# Reading the interface of a TusA minibinder

The target is a sulfurtransferase TusA homolog from Chromatiaceae.

Target sequence: MSIVNYDIAIDATGLACPLPLLRIRKALAILEEGQVLYATATDPDSLRDIQAFSRITKNDLLESYEKESKYHFIIRKGTRTK

Starting binder sequence: SRRRKLENFIEAFRSLADESPEAARLSINLAREIVLRGASREEVERRARELRRNFGEFGAILGRWDIRLWERINQ

Folding the sequences together gives this model.
């Protein structure tokens, strides 16, 4: 199911904590403010990590959901705090 | 491998260091004690609580990562 438009997609399935968050951070670093990342992961620790990371770094976690044994994240690049 | 796991966690801690370099340094030191010295779960939990107390939500993330590392090393 195609849910949203995105600018970049990454696949972190099969990776264990902390690798999914590390890949997401790297992808967000190359995006411009307002651009959207779509990410998938399978490690259940990723849900909590990505939620907390988005709040701390001021990126917008637009959606997070579980489907077909994967966690899906839609994250919009925001303004970094100092 | 244990060394590979340590390196991955250290890279992750460093990627967040801009938020608090001191919290990242403390978490990296703890990660080394977990993998190289065999720190006890009690010691890791205590230091994770200190990270949360002193660095808020950022410290809480780093502390959880240290606990997860301990769990992966000790199963």
């Amino acid at each position: 199911m195609s849910i949203v438009n995105y600018d970049i997609a990454i696949d972190a399935t099969g990776l264990a904590c902390p690798l999914p968050l590390l890949r997401i951070r790297k992808a967000l670093a190359i995006l411009e403010e307002g651009q959207v990342l779509y990410a998938t992961a399978t490690d259940p620790d990723s849900l909590r990590d990505i939620q907390a990371f988005s709040r701390i770094t001021k990126n917008d976690l637009l959606e997070s959901y579980e489907k077909e044994s994967k966690y899906h994240f839609i994250i919009r690049k925001g303004t970094r705090t100092k | 491998s244990r060394r590979r796991k340590l390196e991955n966690f250290i890279e992750a801690f460093r990627s967040l260091a801009d938020e608090s370099p001191e919290a990242a340094r403390l978490s990296i030191n703890l990660a080394r004690e977990i993998v190289l010295r065999g720190a006890s779960r009690e010691e890791v939990e205590r230091r994770a609580r200190e990270l949360r107390r002193n660095f808020g939500e950022f410290g809480a993330i780093l502390g959880r990562w240290d606990i997860r590392l301990w769990e992966r090393i000790n199963q």

All structures and binding effects here are computed, and would need experiments to confirm them.

## Where helices 1 and 4 meet the target

The binder's Glu19 touches the target's Ile56 and forms a salt bridge with its Arg80. Binder Trp65 rests on target Cys17, Pro18 and Leu21 and hydrogen-bonds to Asp49. With threonine in place of Glu19 and asparagine in place of Trp65, is binding predicted to drop? Yes, so the starting design remains the baseline. No reliable bound structure emerges, and either the lost charge or the lost ring could be responsible.

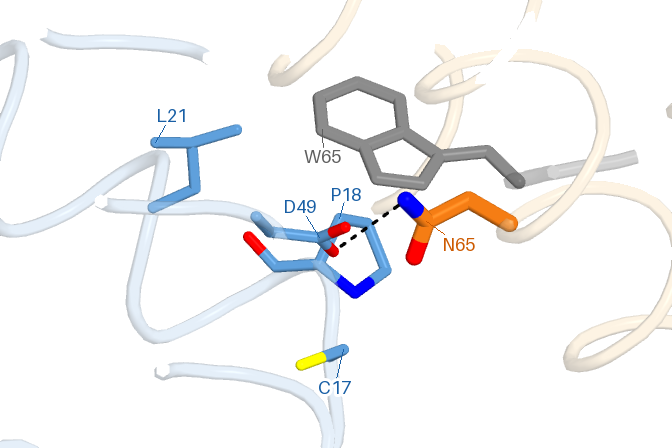
Asparagine (orange) in place of Trp65 (gray), with target Cys17, Pro18, Leu21 and Asp49 in blue. Dashes in these pictures mark polar contacts in a single prediction; the text follows the consensus of the predictions, so the two can differ.

Binder Ser15 makes a backbone hydrogen bond with target Arg25, while binder Arg68 touches target Cys17 and pairs with Asp45. Does aspartate in place of both help, hurt or do neither? It hurts predicted binding. The new contacts are uncertain, but an acid facing the target's Asp45 plausibly turns attraction into repulsion.

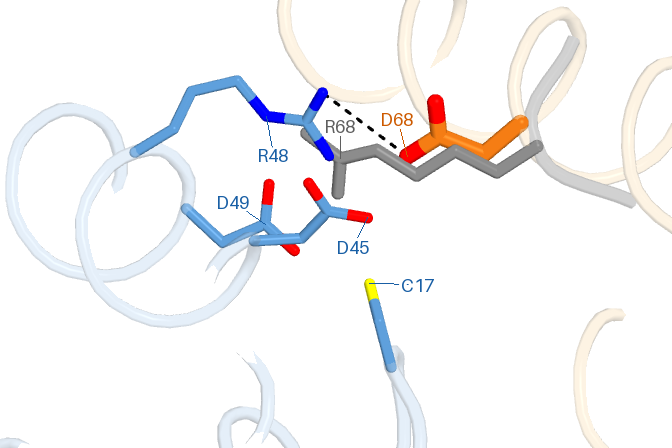
Aspartate in place of Arg68, with target Cys17, Asp45, Arg48 and Asp49.

Binder Phe58 only grazes target Ile56. What does tyrosine in its place do to binding strength? Predicted strength is about the same. Tyrosine sits more fully against Ile56, but that brings no evident benefit and is not carried forward.

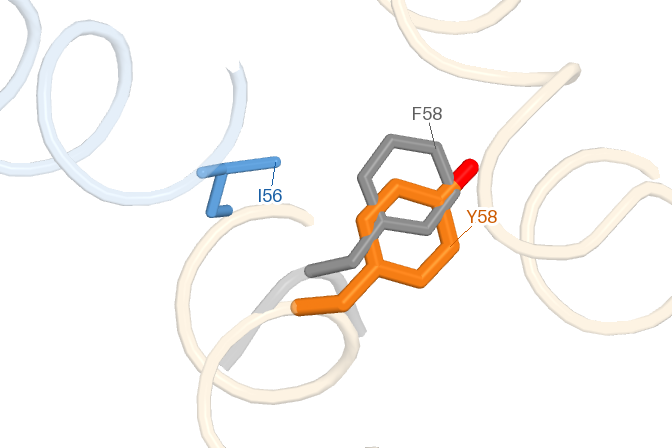
Tyrosine in place of Phe58, with target Ile56.

The binder's Asn8 lies against target Leu19, and its Ala12 against target Pro18. With phenylalanine in place of Asn8 and isoleucine in place of Ala12, do we lose affinity? Yes, predicted affinity falls. The binder cannot be placed reliably, perhaps because one or both larger side chains crowd the target.

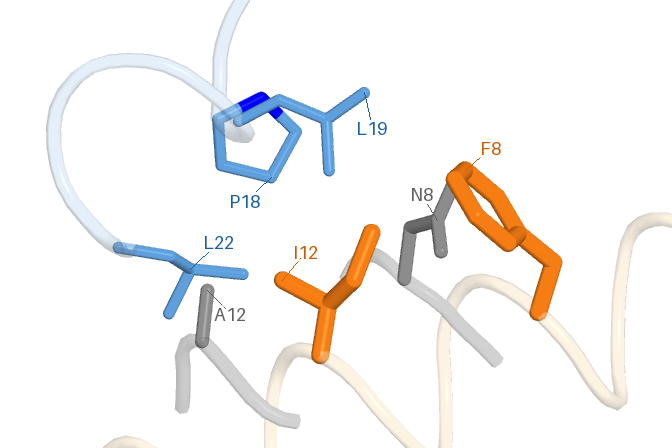
Phenylalanine and isoleucine in place of Asn8 and Ala12, with target Pro18, Leu19 and Leu22.

Binder Glu11 touches target Leu22 and forms a salt bridge with Lys26. Should we expect tyrosine in its place to boost binding? No, expect little change, and the baseline stays. Tyrosine keeps the Leu22 contact, and its ring may compensate for the lost salt bridge.

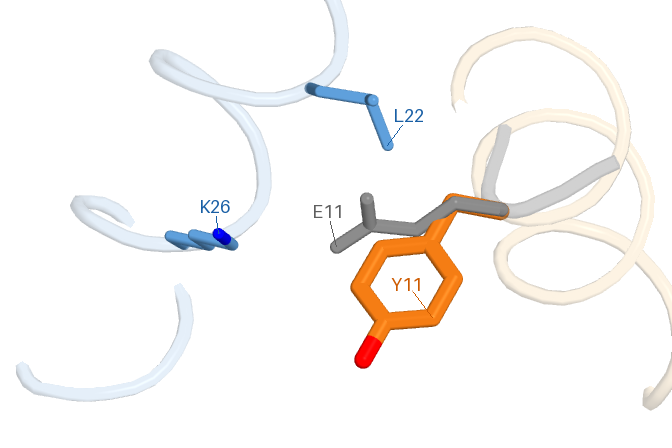
Tyrosine in place of Glu11, with target Leu22 and Lys26.

This round pairs tyrosine in place of Glu11 with glutamine in place of Arg64, which lies against the target's similarly charged Arg48. Is binding predicted to drop? No, it stays level, and neither substitution is kept. Tyrosine again touches target Leu22, glutamine hardly reaches Arg48, and binder Asn8 and Arg72 gain contacts with target Pro18 and Cys17, respectively. Any relief from repulsion may be offset by lost contacts.

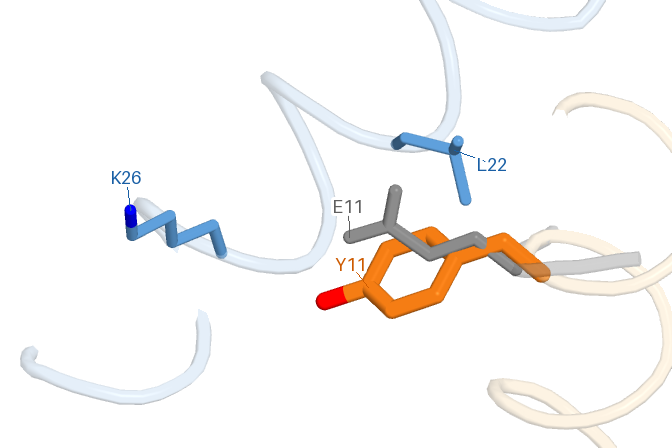
Tyrosine in place of Glu11, beside target Leu22 and Lys26.

## Around the target's Pro18 and Phe53

Binder Trp65 covers the target's Cys17, Pro18 and Leu21. Is arginine in its place helpful, harmful or neutral? Very harmful, by prediction. No dependable pose results, probably because a flexible, charged side chain suits this nonpolar patch poorly.

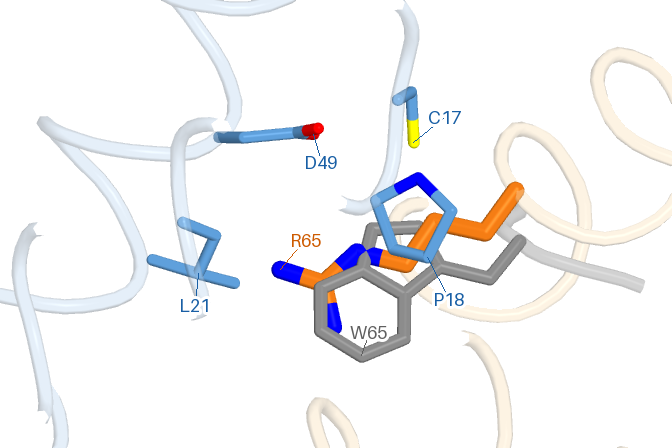
Arginine in place of Trp65, with target Cys17, Pro18, Leu21 and Asp49.

The binder's Phe9 touches target Pro18, and its Leu16 touches target Phe53. How do leucine in place of Phe9 and phenylalanine in place of Leu16 affect binding? Computed strength hardly moves, so the baseline holds. Leu9 keeps its partner, while Phe16 reaches target Leu21 and Arg25 as well as Phe53. Binder Glu19 trades contact with target Ile56 for a salt bridge to Arg25, so gains and losses may cancel.

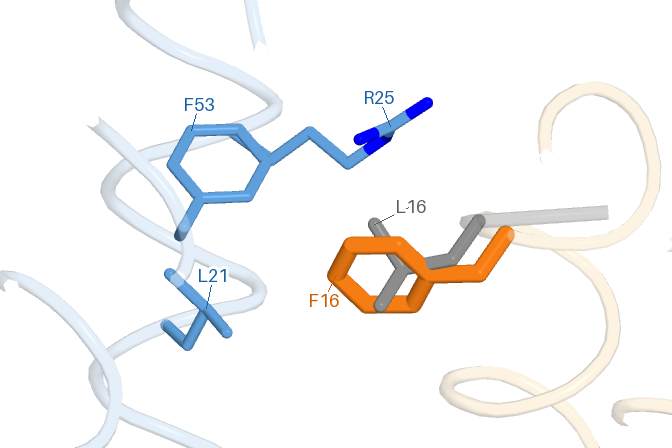
Phenylalanine in place of Leu16, with target Leu21, Arg25 and Phe53.

Binder Asp18 brushes target Arg25, and binder Arg68 engages target Cys17 and Asp45. With proline in place of both, do we lose affinity? Yes, predicted affinity falls sharply. The bound arrangement is unresolved, but proline cannot donate a backbone hydrogen bond and may disrupt either helix.

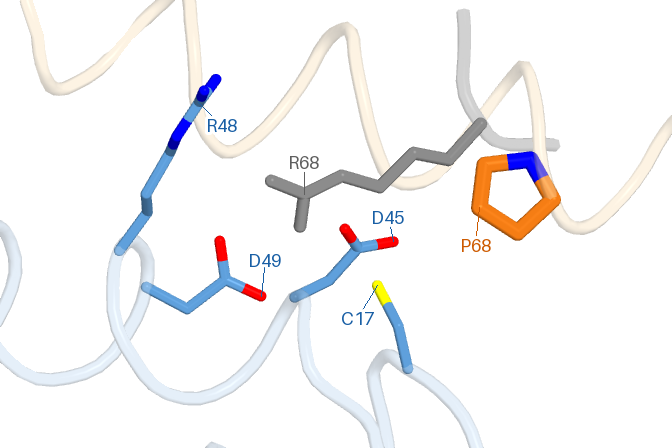
Proline in place of Arg68, with target Cys17, Asp45, Arg48 and Asp49.

The binder's Leu16 meets target Phe53, and its Ile61 meets target Ala52. Should we expect a boost from phenylalanine in place of Leu16 and leucine in place of Ile61? Yes, a boost is predicted, and this becomes the baseline. Leu61 lies against target Asp49 and Ile56, while binder Phe16 and Glu19 make the same shifts as before. Leucine's different branching may fit better, though this round cannot separate the substitutions.

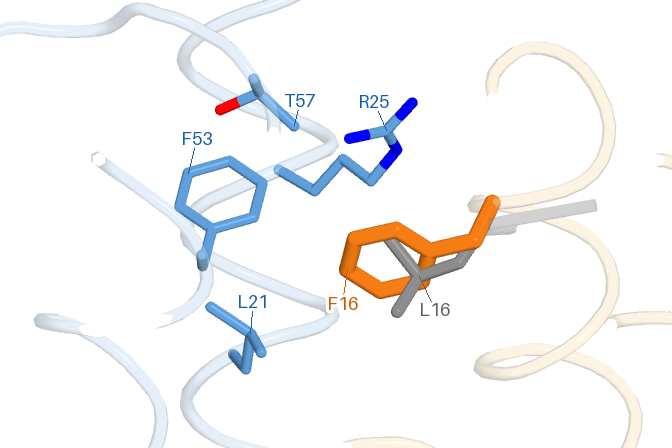
Phenylalanine in place of Leu16, with target Leu21, Arg25, Phe53 and Thr57.

Binder Phe9 and Trp65 both rest on target Pro18. Suppose we put histidine in place of Phe9 and phenylalanine in place of Trp65: is binding predicted to drop? Yes, it is. His9 scarcely reaches Pro18, while Phe65 touches target Cys17, Pro18, Leu21 and Asp49 without tryptophan's hydrogen bond. Looser packing at position 9 is a possible cause, but it is not tested alone.

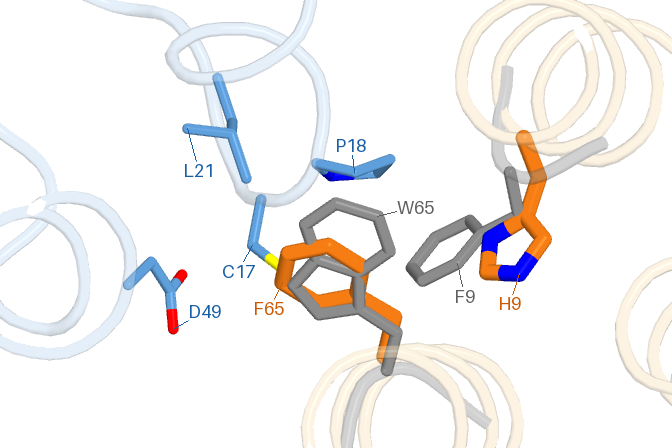
Histidine and phenylalanine in place of Phe9 and Trp65, with target Cys17, Pro18, Leu21 and Asp49.

On this baseline, Trp65 still covers the patch around target Pro18. Does arginine in its place help, hurt or do neither? It again hurts predicted binding badly. The model finds no convincing pose, consistent with a patch that disfavors charge.

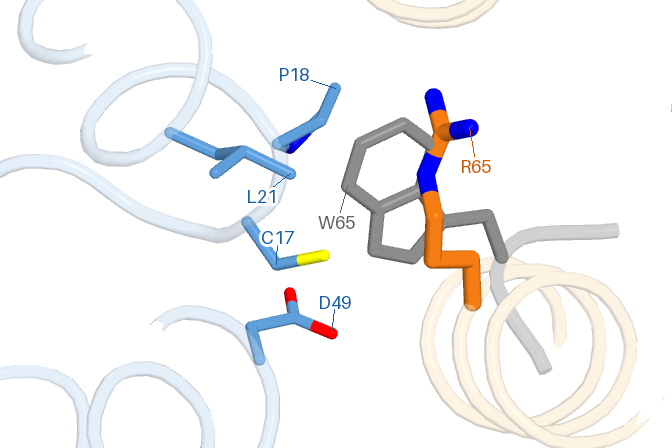
Arginine in place of Trp65, beside target Cys17, Pro18, Leu21 and Asp49.

## Charged residues in and around the interface

Binder Glu11 pairs with target Lys26, and binder Arg64, beside target Arg48, now forms a salt bridge with Asp49. What is the impact of tyrosine in place of Glu11 and leucine in place of Arg64? Predicted binding weakens. Tyr11 touches target Leu22 and hydrogen-bonds to Lys26, but Leu64 only skims Asp49. Binder Glu57 and Leu61 lose contact with target Ala52 and Asp49, respectively, although binder Arg72 gains a bridge to target Asp45. Since the tyrosine is neutral in earlier rounds, losing Arg64's salt bridge is the likelier cause.

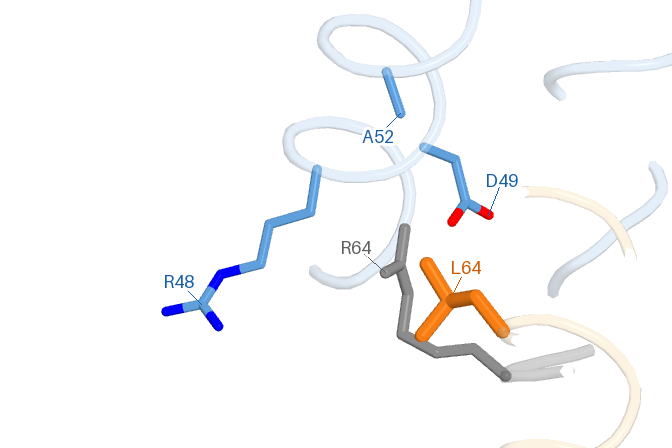
Leucine in place of Arg64, with target Arg48, Asp49 and Ala52.

Neither Arg37 on the binder's helix 2 nor Asp66 on helix 4 steadily touches the target. With lysine in place of Arg37 and leucine in place of Asp66, do we lose affinity? No, predicted affinity is kept, as is the baseline. The replacements make no steady contact either, which probably explains it.

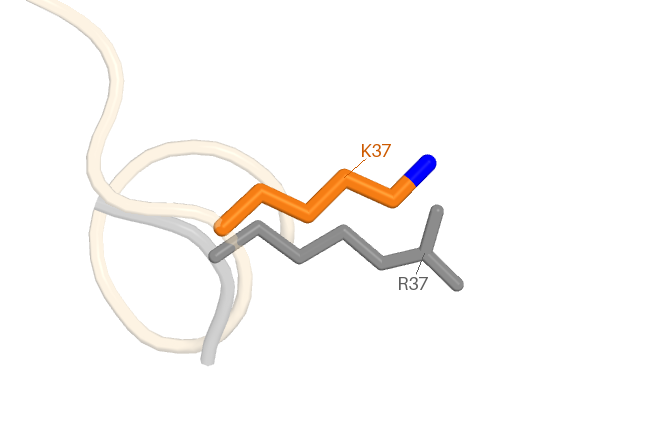
Lysine in place of Arg37, with no target residue close enough to show.

Binder Asp18 now lightly touches target Arg80. Should we expect alanine in its place to boost binding? No, expect no real change, and the baseline stands. Alanine makes no lasting contact, suggesting that the original one matters little.

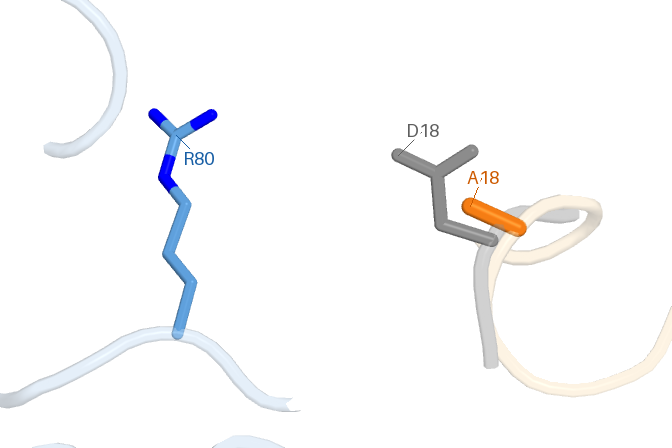
Alanine in place of Asp18, with target Arg80.

## Nonpolar contacts from the target's Cys17 to Ile56

Binder Phe16 spans target Leu21, Arg25 and Phe53, while binder Trp65 covers the target's Pro18 patch and hydrogen-bonds to Asp49. With leucine back in place of Phe16 and phenylalanine in place of Trp65, is binding predicted to drop? No, it is predicted to rise greatly, giving a new baseline.

Leu16 retains only Phe53, and Phe65 lies against target Cys17, Pro18, Leu21 and Asp49. Binder Asn8 and Phe9 gain target Pro18 and Cys17, respectively, and binder Glu19 leaves target Arg25 for Ile56. The smaller ring may let helix 1 settle closer. Its earlier loss alongside His9 and Phe16 suggests that neighbors matter, and neither substitution earns sole credit.

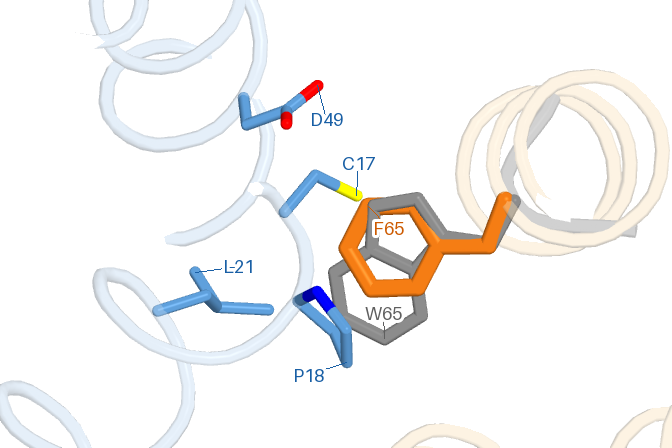
Phenylalanine in place of Trp65, with target Cys17, Pro18, Leu21 and Asp49.

Binder Asn8 now touches target Pro18 and Leu19, adjoining the patch under binder Phe65. Do glycine in place of Asn8 and valine in place of Phe65 help, hurt or do neither? They hurt predicted binding severely. No trustworthy pose remains; glycine may loosen the helix, and valine may be too short to cover the patch.

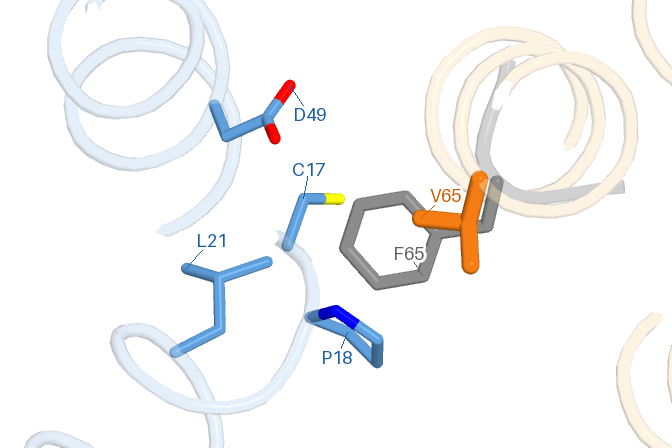
Valine in place of Phe65, with target Cys17, Pro18, Leu21 and Asp49.

Binder Phe58 now rests against target Ile56. What does leucine in its place do to binding strength? Predicted strength increases, and the substitution is kept. Leucine holds the Ile56 contact, while binder Glu19 gains a salt bridge to target Arg80 and binder Glu57 settles against target Arg55. A smaller side chain may give these neighbors room.

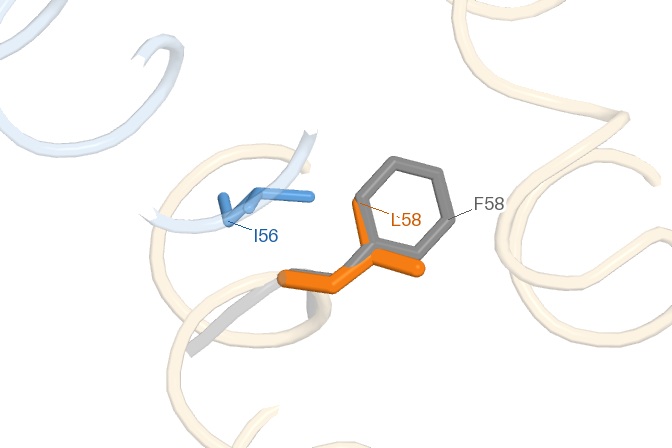
Leucine in place of Phe58, with target Ile56.

## The whole interface

The best design has leucine in place of Phe58, leucine in place of Ile61 and phenylalanine in place of Trp65. It is predicted to bind far better than the start, with a confidently modelled interface.

Final sequence: SRRRKLENFIEAFRSLADESPEAARLSINLAREIVLRGASREEVERRARELRRNFGELGALLGRFDIRLWERINQ

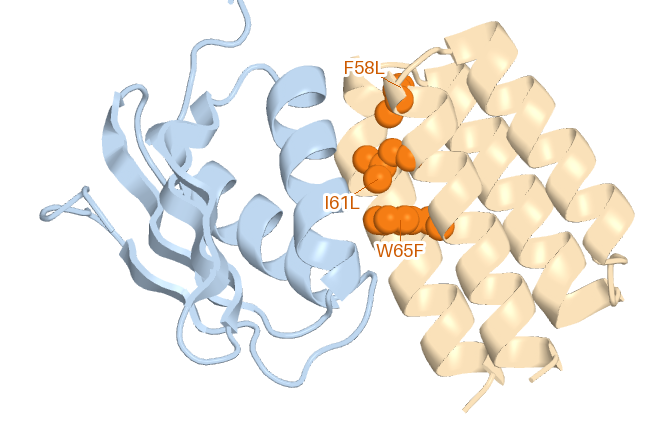
The final complex, with the target pale blue, the binder pale orange and side chains that differ from the start as orange spheres.

The predictions favor a binder with a snug nonpolar center: Phe65 and Phe9 over the target's Cys17 and Pro18, Leu16 on its Phe53, and Leu58 and Leu61 against its Ile56. They also favor keeping the binder's compact Asn8 and Ala12 beside that proline.

Around this center, the favored design retains binder Ser15 against target Arg25 and matches charges. Binder Glu11, Glu19 and Glu57 face target Lys26, Arg80 and Arg55, respectively, though position 11 can tolerate tyrosine. Binder Arg64 and Arg68 meet the target's acidic patch of Asp45 and Asp49.

The clearest thing to avoid is arginine at binder position 65. Paired substitutions also argue, less directly, against small residues there, proline or glycine in the contact helices, extra bulk at 8 and 12, and an acid at 68.